The target is an addiction module toxin of the RelE/StbE family, from Cyanobacteriota.

Target sequence: MAIRSKYLFKTHPKVENEDLKSLPDVLERDFWEIYQLILKADPYRCGGFPNHPLKGKLKGYRALEIDWEGVAYRLVYRVYEKPSPRRVLVISFAEHDPAYEKAVARVKN

Starting minibinder sequence: MTELEEVLKLFGEVSDEESVKRLEKKLKKMKKKGKLTSFQLKSMLRVAKNGSQEEREEFKENFVEYREENQ

Here is the predicted structure of the unmutated complex.
């Protein structure tokens, strides 16, 4: 069905240059699948995966909750509906606390 | 019927706990053979259990497209 435009994918440069390089290989591969399988279609529902809006310095951003081998990770992103084309911007992907710290630093810049 | 076609049929047939288990069993078999990633397995199961009819159809399209582009 061609009635639904999908979200384009954008990443902050440091996600690919720093964050993915610091992740386990499985999560680096999962990063691309996360976009293709759940964020592209509906970045608010995320296929029913746990996610939530952020507050404070990250107001307007959302976090996708990813647990791997007992460690909590966060993929921090924002959805832009306008101007066209609509897209998601991933700003960090890391363990819980670093993910938010990196996101705050990157939003300011 | 290919393994992918069988999985997609099972995905579309999900309506109860038994049908979820049938889908999961097939997905685990494919993953053990290296034909499916852990995230592909988890995402398909989560959408099968929690997705609306529209969400399930959209996921199926994206799943097939992704595998064709990245096989």
């Amino acid at each position: 069905m061609a009635i639904r435009s999908k979200y384009l994918f954008k990443t902050h440069p440091k996600v690919e240059n720093e964050d993915l390089k610091s992740l386990p290989d499985v999560l680096e591969r999962d990063f691309w699948e996360i976009y293709q399988l759940i964020l592209k279609a509906d970045p608010y529902r995320c296929g029913g995966f746990p996610n939530h809006p952020l507050k404070g310095k990250l107001k307007g951003y959302r976090a996708l909750e990813i647990d791997w081998e007992g460690v909590a990770y966060r993929l921090v992103y924002r959805v832009y509906e306008k101007p066209s084309p609509r897209r998601v911007l991933v700003i960090s992907f890391a363990e819980h606390d670093p993910a938010y710290e990196k996101a705050v630093a990157r939003v300011k810049n | 019927m290919t393994e992918l076609e069988e999985v997609l049929k099972l995905f579309g047939e999900v309506s109860d706990e038994e049908s979820v288990k049938r889908l999961e069993k097939k997905l685990k078999k494919m993953k053990k053979k290296g034909k499916l990633t852990s995230f592909q397995l988890k995402s398909m199961l989560r959408v099968a259990k929690n997705g609306s009819q529209e969400e399930r159809e959209e996921f199926k399209e994206n799943f097939v497209e992704y595998r064709e582009e990245n096989q």

All structures and binding outcomes here are computed predictions, not measurements.

## Design 1: Asn62Ile

Asn62, in the binder's helix 4, hydrogen-bonds to target Lys6. Does Asn62Ile improve binding?

No, predicted binding is far worse, and the start remains the running best. No reliable pose emerges, but isoleucine's side chain cannot hydrogen-bond, which may explain the loss.

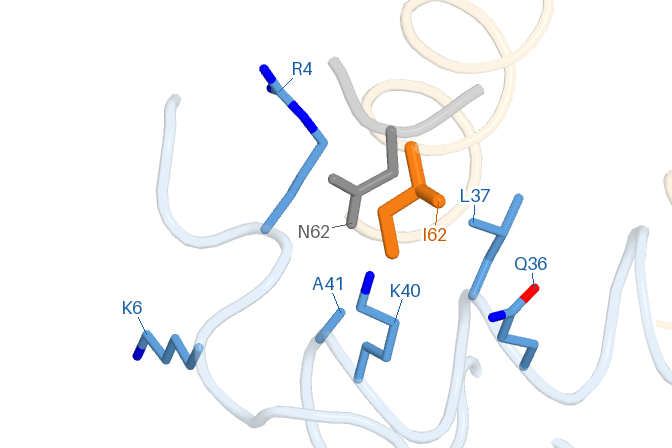
Asn62Ile, with the old side chain gray, the new one orange and target residues, including Lys6 and Lys40, blue. The close-ups each come from a single predicted structure, whose polar contacts are dashed; only those that persist from model to model count as bonds in the text.

## Design 2: Glu61Tyr

The binder's Glu61, in helix 4, has no steady contact with the target. Does Glu61Tyr push affinity up or down?

Down, by prediction. The variant cannot be placed with confidence, and the known contacts do not explain the drop.

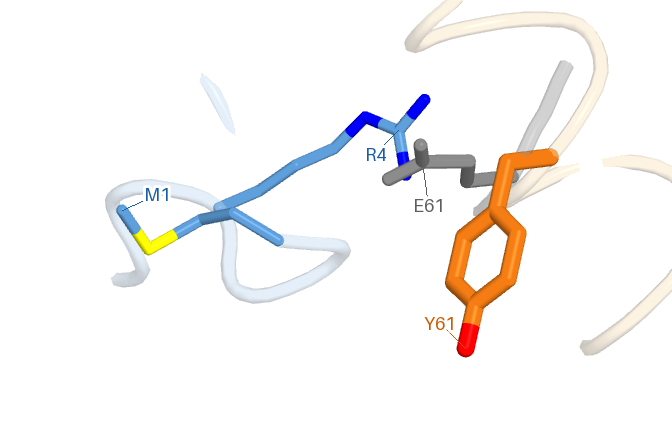
Glu61Tyr with target Met1 and Arg4.

## Design 3: Tyr66Arg

Tyr66, in binder helix 4, rests against target Glu33 and Gln36. How does Tyr66Arg compare with the running best?

It falls far short in predicted affinity. Its pose is uncertain; a flexible, charged chain probably cannot reproduce tyrosine's fit.

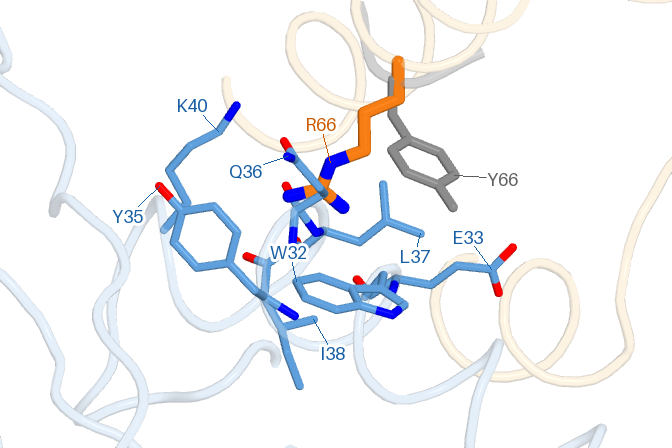
Tyr66Arg overlaid on the earlier pose, with target Glu33, Gln36 and Leu37.

## Design 4: Phe39Trp

Phe39, in binder helix 3, nestles among target Asp30, Glu33, Ile34, Leu37, Ile38 and Phe49. Would Phe39Trp count as affinity-maturing?

No, it sharply erodes modelled affinity. No convincing pose is found, suggesting that this largely hydrophobic pocket has no room for the bigger ring system.

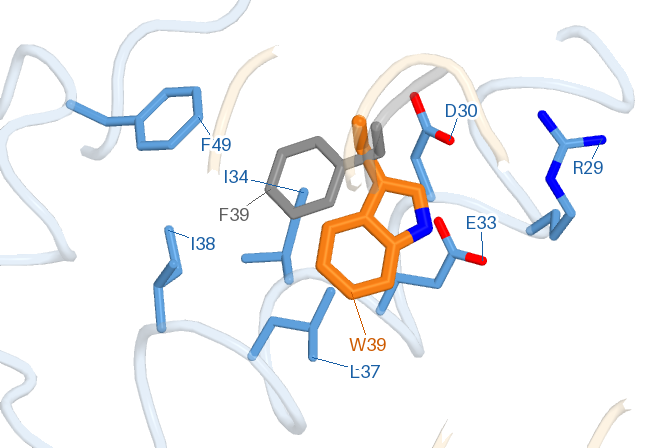
Phe39Trp overlaid on the earlier pose, with target Ile34, Leu37, Ile38 and Phe49.

## Design 5: Tyr66Gln

Does Tyr66Gln, replacing the binder ring that lies against target Glu33 and Gln36, improve binding?

No, computed binding is much worse. The placement is unreliable, but glutamine is neutral, so arginine's charge is unlikely to be the only problem at this position.

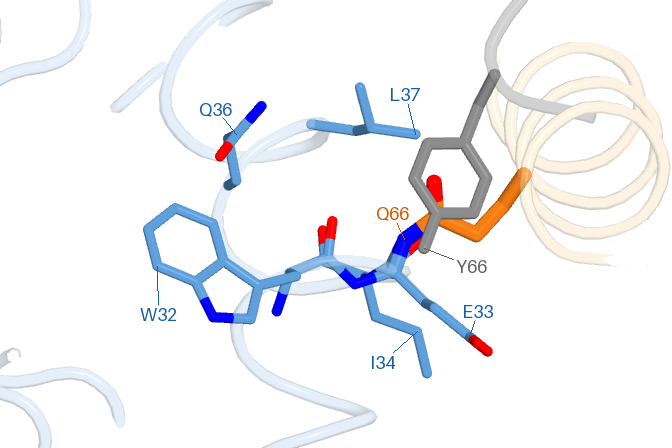
Tyr66Gln with target Glu33, Gln36 and Leu37.

## Design 6: Lys42Arg

Lys42, in binder helix 3, only grazes target Phe49. Which way does Lys42Arg move affinity?

Up, by a large predicted margin, making this the running best. Arg42 forms a salt bridge with target Asp30 and lies against Trp68. Its longer reach and flat guanidinium group probably let it serve both a carboxylate and an aromatic ring.

The pose also shifts. Binder Arg46 now meets target Pro50, binder Glu55 trades its salt bridge with target Arg45 for contact with Gly47, and binder Glu58 approaches the like-charged target Asp42.

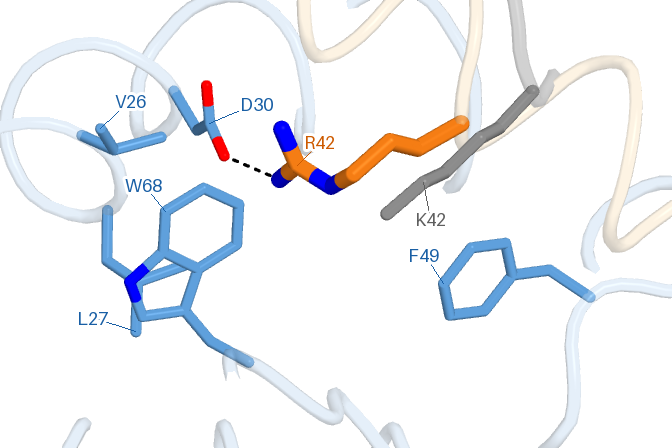
Lys42Arg with target Asp30, Phe49 and Trp68.

## Design 7: Gln40Met

Gln40, in binder helix 3, hydrogen-bonds to target Glu33. How does adding Gln40Met compare with the running best, which now carries Arg42?

Its expected affinity is far lower. No dependable pose results; methionine is similar in size but cannot donate that hydrogen bond, a likely cause.

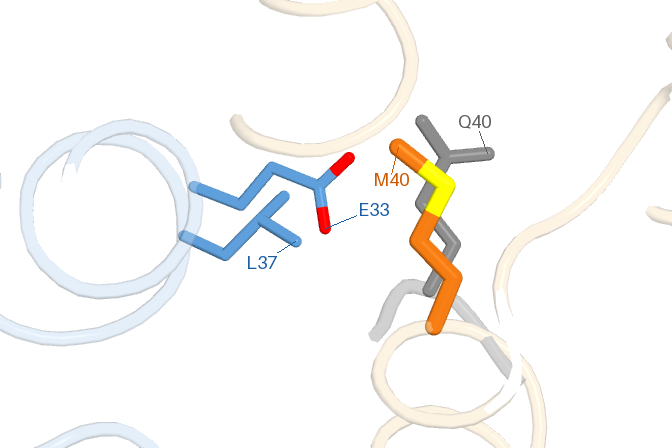
Gln40Met with target Glu33 and Leu37.

## Design 8: Ser43Val

Ser43, in binder helix 3, sits against target Phe49. Would Ser43Val mature affinity?

No, it erodes predicted affinity. Val43 touches target Ile38 as well as Phe49, but binder Phe39 loses its own contact with Phe49. The larger side chain may crowd its neighbor.

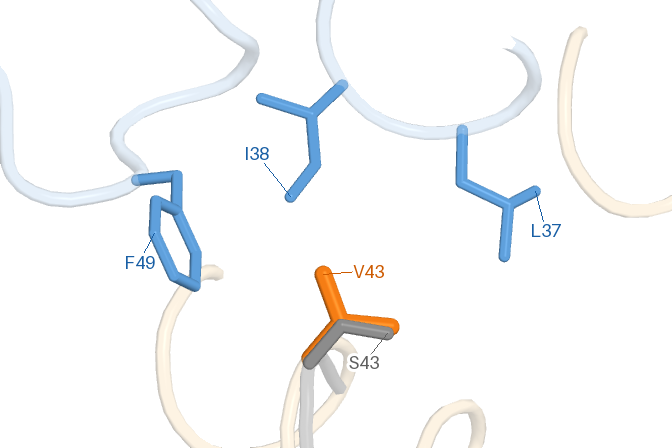
Ser43Val with target Leu37, Ile38 and Phe49.

## Design 9: Tyr66Phe

In the running best, binder Tyr66 hydrogen-bonds to target Glu33 and presses against Glu33, Gln36 and Leu37. Does Tyr66Phe improve binding?

No, modelled binding is far worse. Phe66 keeps Gln36 and Leu37 but loses Glu33, while binder Val47 and Glu55 both leave target Gly47. Only a hydroxyl is removed, so the ring alone seems insufficient.

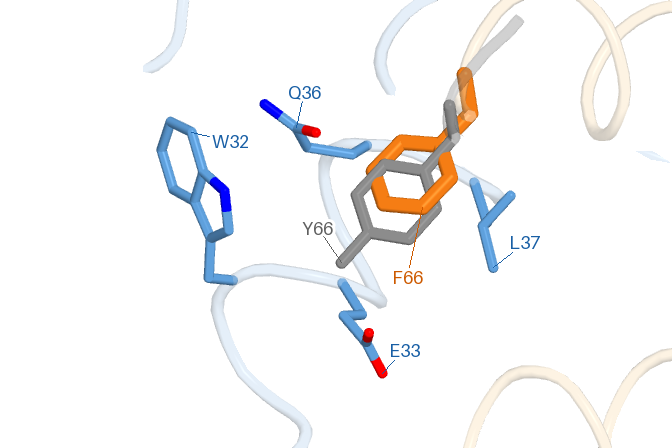
Tyr66Phe with target Glu33, Gln36 and Leu37.

## Design 10: Ser38Tyr

Ser38, in binder helix 3, lightly brushes target Val26 and Trp68. Does Ser38Tyr raise or lower affinity?

It lowers predicted affinity steeply. The binder finds no well-defined pose, perhaps because a bulky ring cannot fit where serine does.

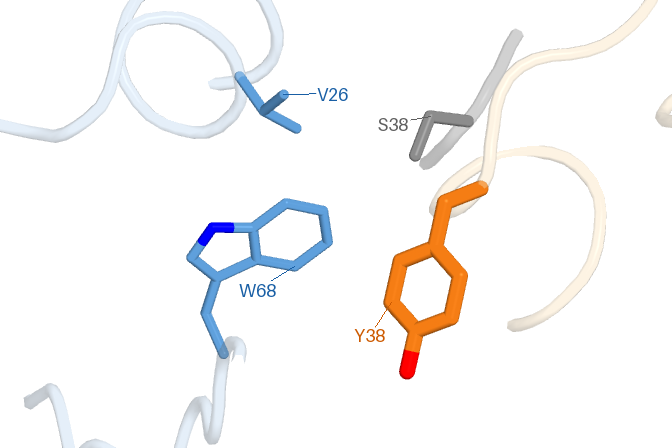
Ser38Tyr with target Val26 and Trp68.

## Design 11: Ser43Glu

Ser43Glu replaces the binder serine beside target Phe49. How does this variant compare with the running best?

It falls far behind in computed affinity, and its pose is unresolved. Like valine, glutamate may be too large, and it also brings charge to a hydrophobic patch.

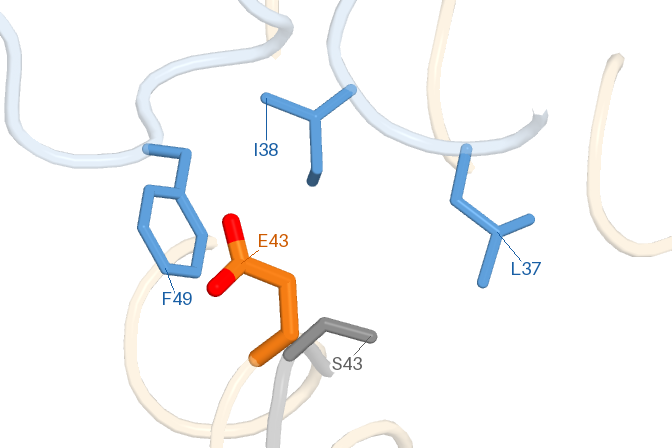
Ser43Glu overlaid on the earlier pose, with target Leu37, Ile38 and Phe49.

## Design 12: Phe63Val

Phe63, in binder helix 4, leans on target Leu37. Is Phe63Val an affinity-maturing substitution?

No, predicted affinity drops greatly. There is no trustworthy pose to inspect, but valine, though hydrophobic, may be too short to reach Leu37.

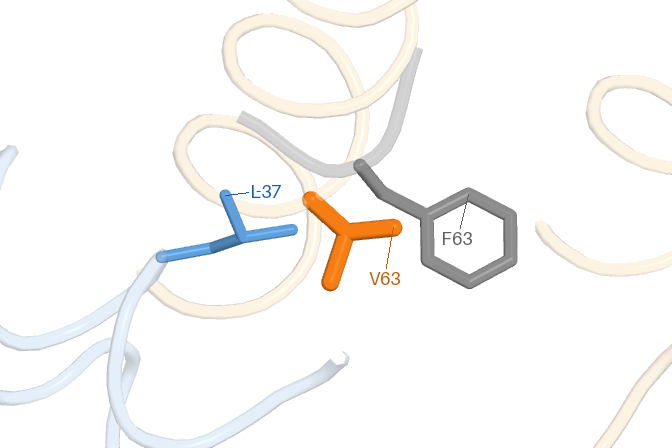
Phe63Val with target Leu37.

## Design 13: Asn50Tyr

Asn50, in binder helix 3, just skims Gly48 and Pro50 in a target loop. Does Asn50Tyr strengthen binding?

No, binding is predicted to be much weaker. Tyr50 finds no lasting partner, and binder Val47 loses target Gly47. The large ring may keep the helix from settling against the loop.

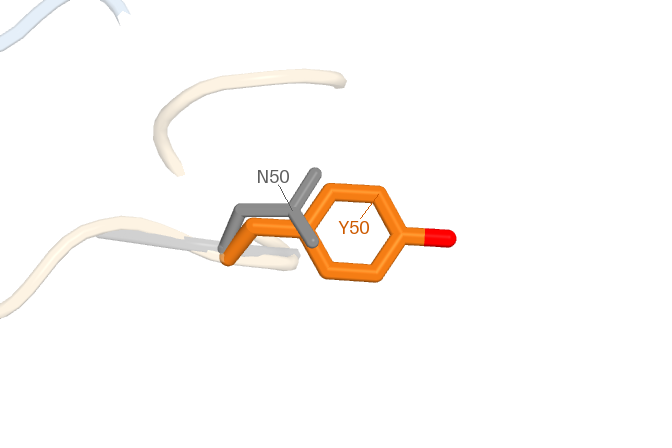
Asn50Tyr with the old binder overlaid on the new pose and no target residue near enough to draw.

## Design 14: Glu55Val

Glu55, in binder helix 4, lies against target Gly47 and Gly48. Does Glu55Val push affinity up or down?

Neither, it seems: predicted affinity is about the same, and the substitution is not kept. Val55 retains only Gly48, and binder Val47 also loses target Gly47. Meanwhile binder Glu58 reaches that glycine and binder Glu69 gains a salt bridge with target Lys6, so gains and losses may cancel.

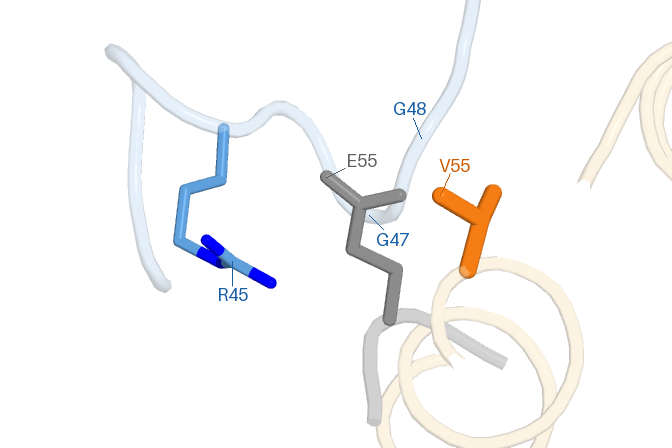
Glu55Val with target Arg45, Gly47 and Gly48.

## Design 15: Tyr66Arg with Arg42

Binder Tyr66 touches target Glu33, Gln36 and Leu37, hydrogen-bonding to the first. With Arg42 present, how does Tyr66Arg compare with the running best?

It falls far short in modelled affinity, with no credible pose. A positive charge near Glu33 apparently cannot replace the ring and hydroxyl together.

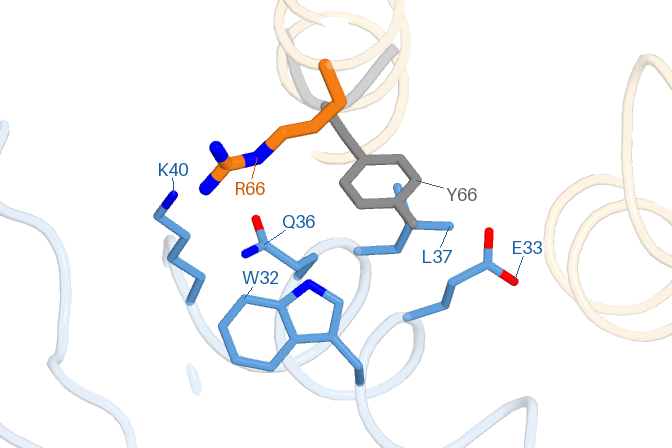
Tyr66Arg overlaid on the earlier pose, with target Glu33, Gln36 and Leu37.

## Design 16: Glu58Leu

Glu58, in binder helix 4, forms a salt bridge with target Arg45 and sits near the negatively charged Asp42. Would Glu58Leu mature affinity?

No, expected affinity declines. Leu58 makes only glancing contact with target Arg4 and Ala41. Losing the salt bridge probably costs more than relieving the repulsion returns.

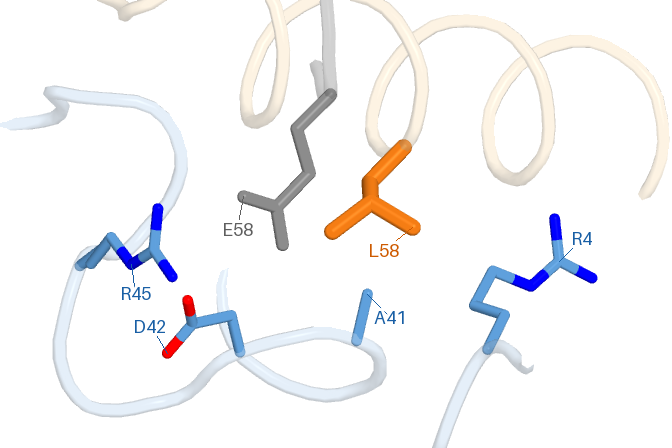
Glu58Leu with target Arg4, Ala41, Asp42 and Arg45.

## Design 17: Lys60Ala

Lys60, in binder helix 4, makes no consistent contact with the target. Does Lys60Ala improve binding?

Yes, predicted binding improves, and this becomes the running best. Ala60 has no steady target partner either, but binder Asn50 gains a hydrogen bond to the backbone of target Gly48. The effect looks indirect, possibly arising from alanine's tendency to stabilize helices.

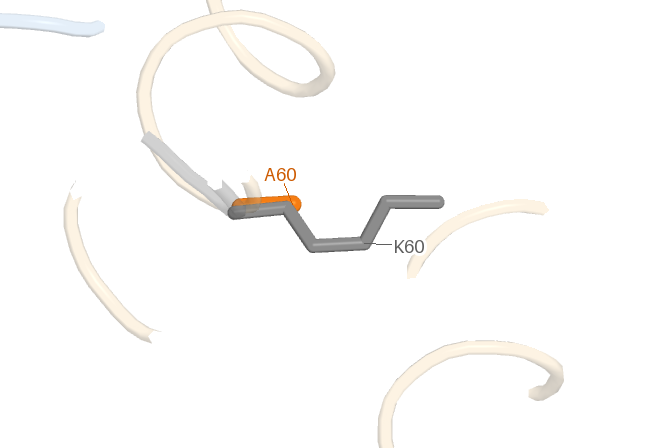
Lys60Ala, with no target residue near enough to draw.

## What the predictions favor

The best design overall carries Lys42Arg and Lys60Ala. It is predicted to bind far better than the start, with a confidently modelled interface.

Final sequence: MTELEEVLKLFGEVSDEESVKRLEKKLKKMKKKGKLTSFQLRSMLRVAKNGSQEEREEFAENFVEYREENQ

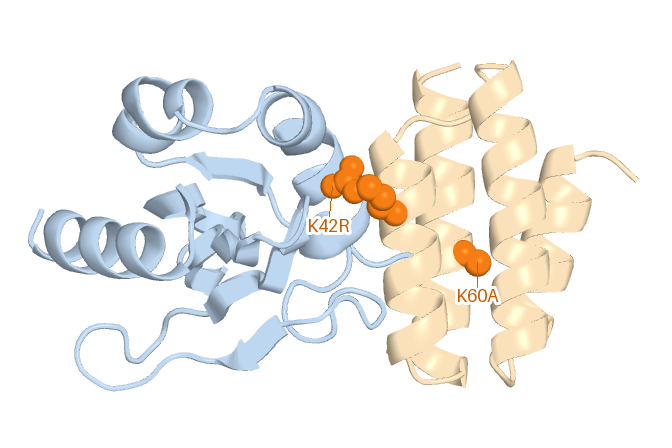
The final complex, with the target pale blue, the binder pale orange and the side chains that differ from the start as orange spheres.

On binder helix 3, the predictions favor phenylalanine at 39 for the target pocket around Ile34, Leu37, Ile38 and Phe49, glutamine at 40 to hydrogen-bond with target Glu33, and arginine at 42 to engage target Asp30 and Trp68. Small serines suit binder positions 38 and 43, and asparagine at 50 reaches the target's loop backbone.

On helix 4, they favor tyrosine at 66, with both ring and hydroxyl, and glutamate at 58 opposite target Arg45. Asn62, Phe63 and Glu61 are worth keeping, although they are not among the final design's direct contacts. Alanine is preferred to lysine at 60, and position 55 tolerates valine.

The predictions disfavor extra bulk at binder positions 38, 39, 43 and 50, an acid at 43, and nonpolar replacements at 40, 58 and 62. This target appears to want a closely fitted hydrophobic center with its surrounding polar groups matched.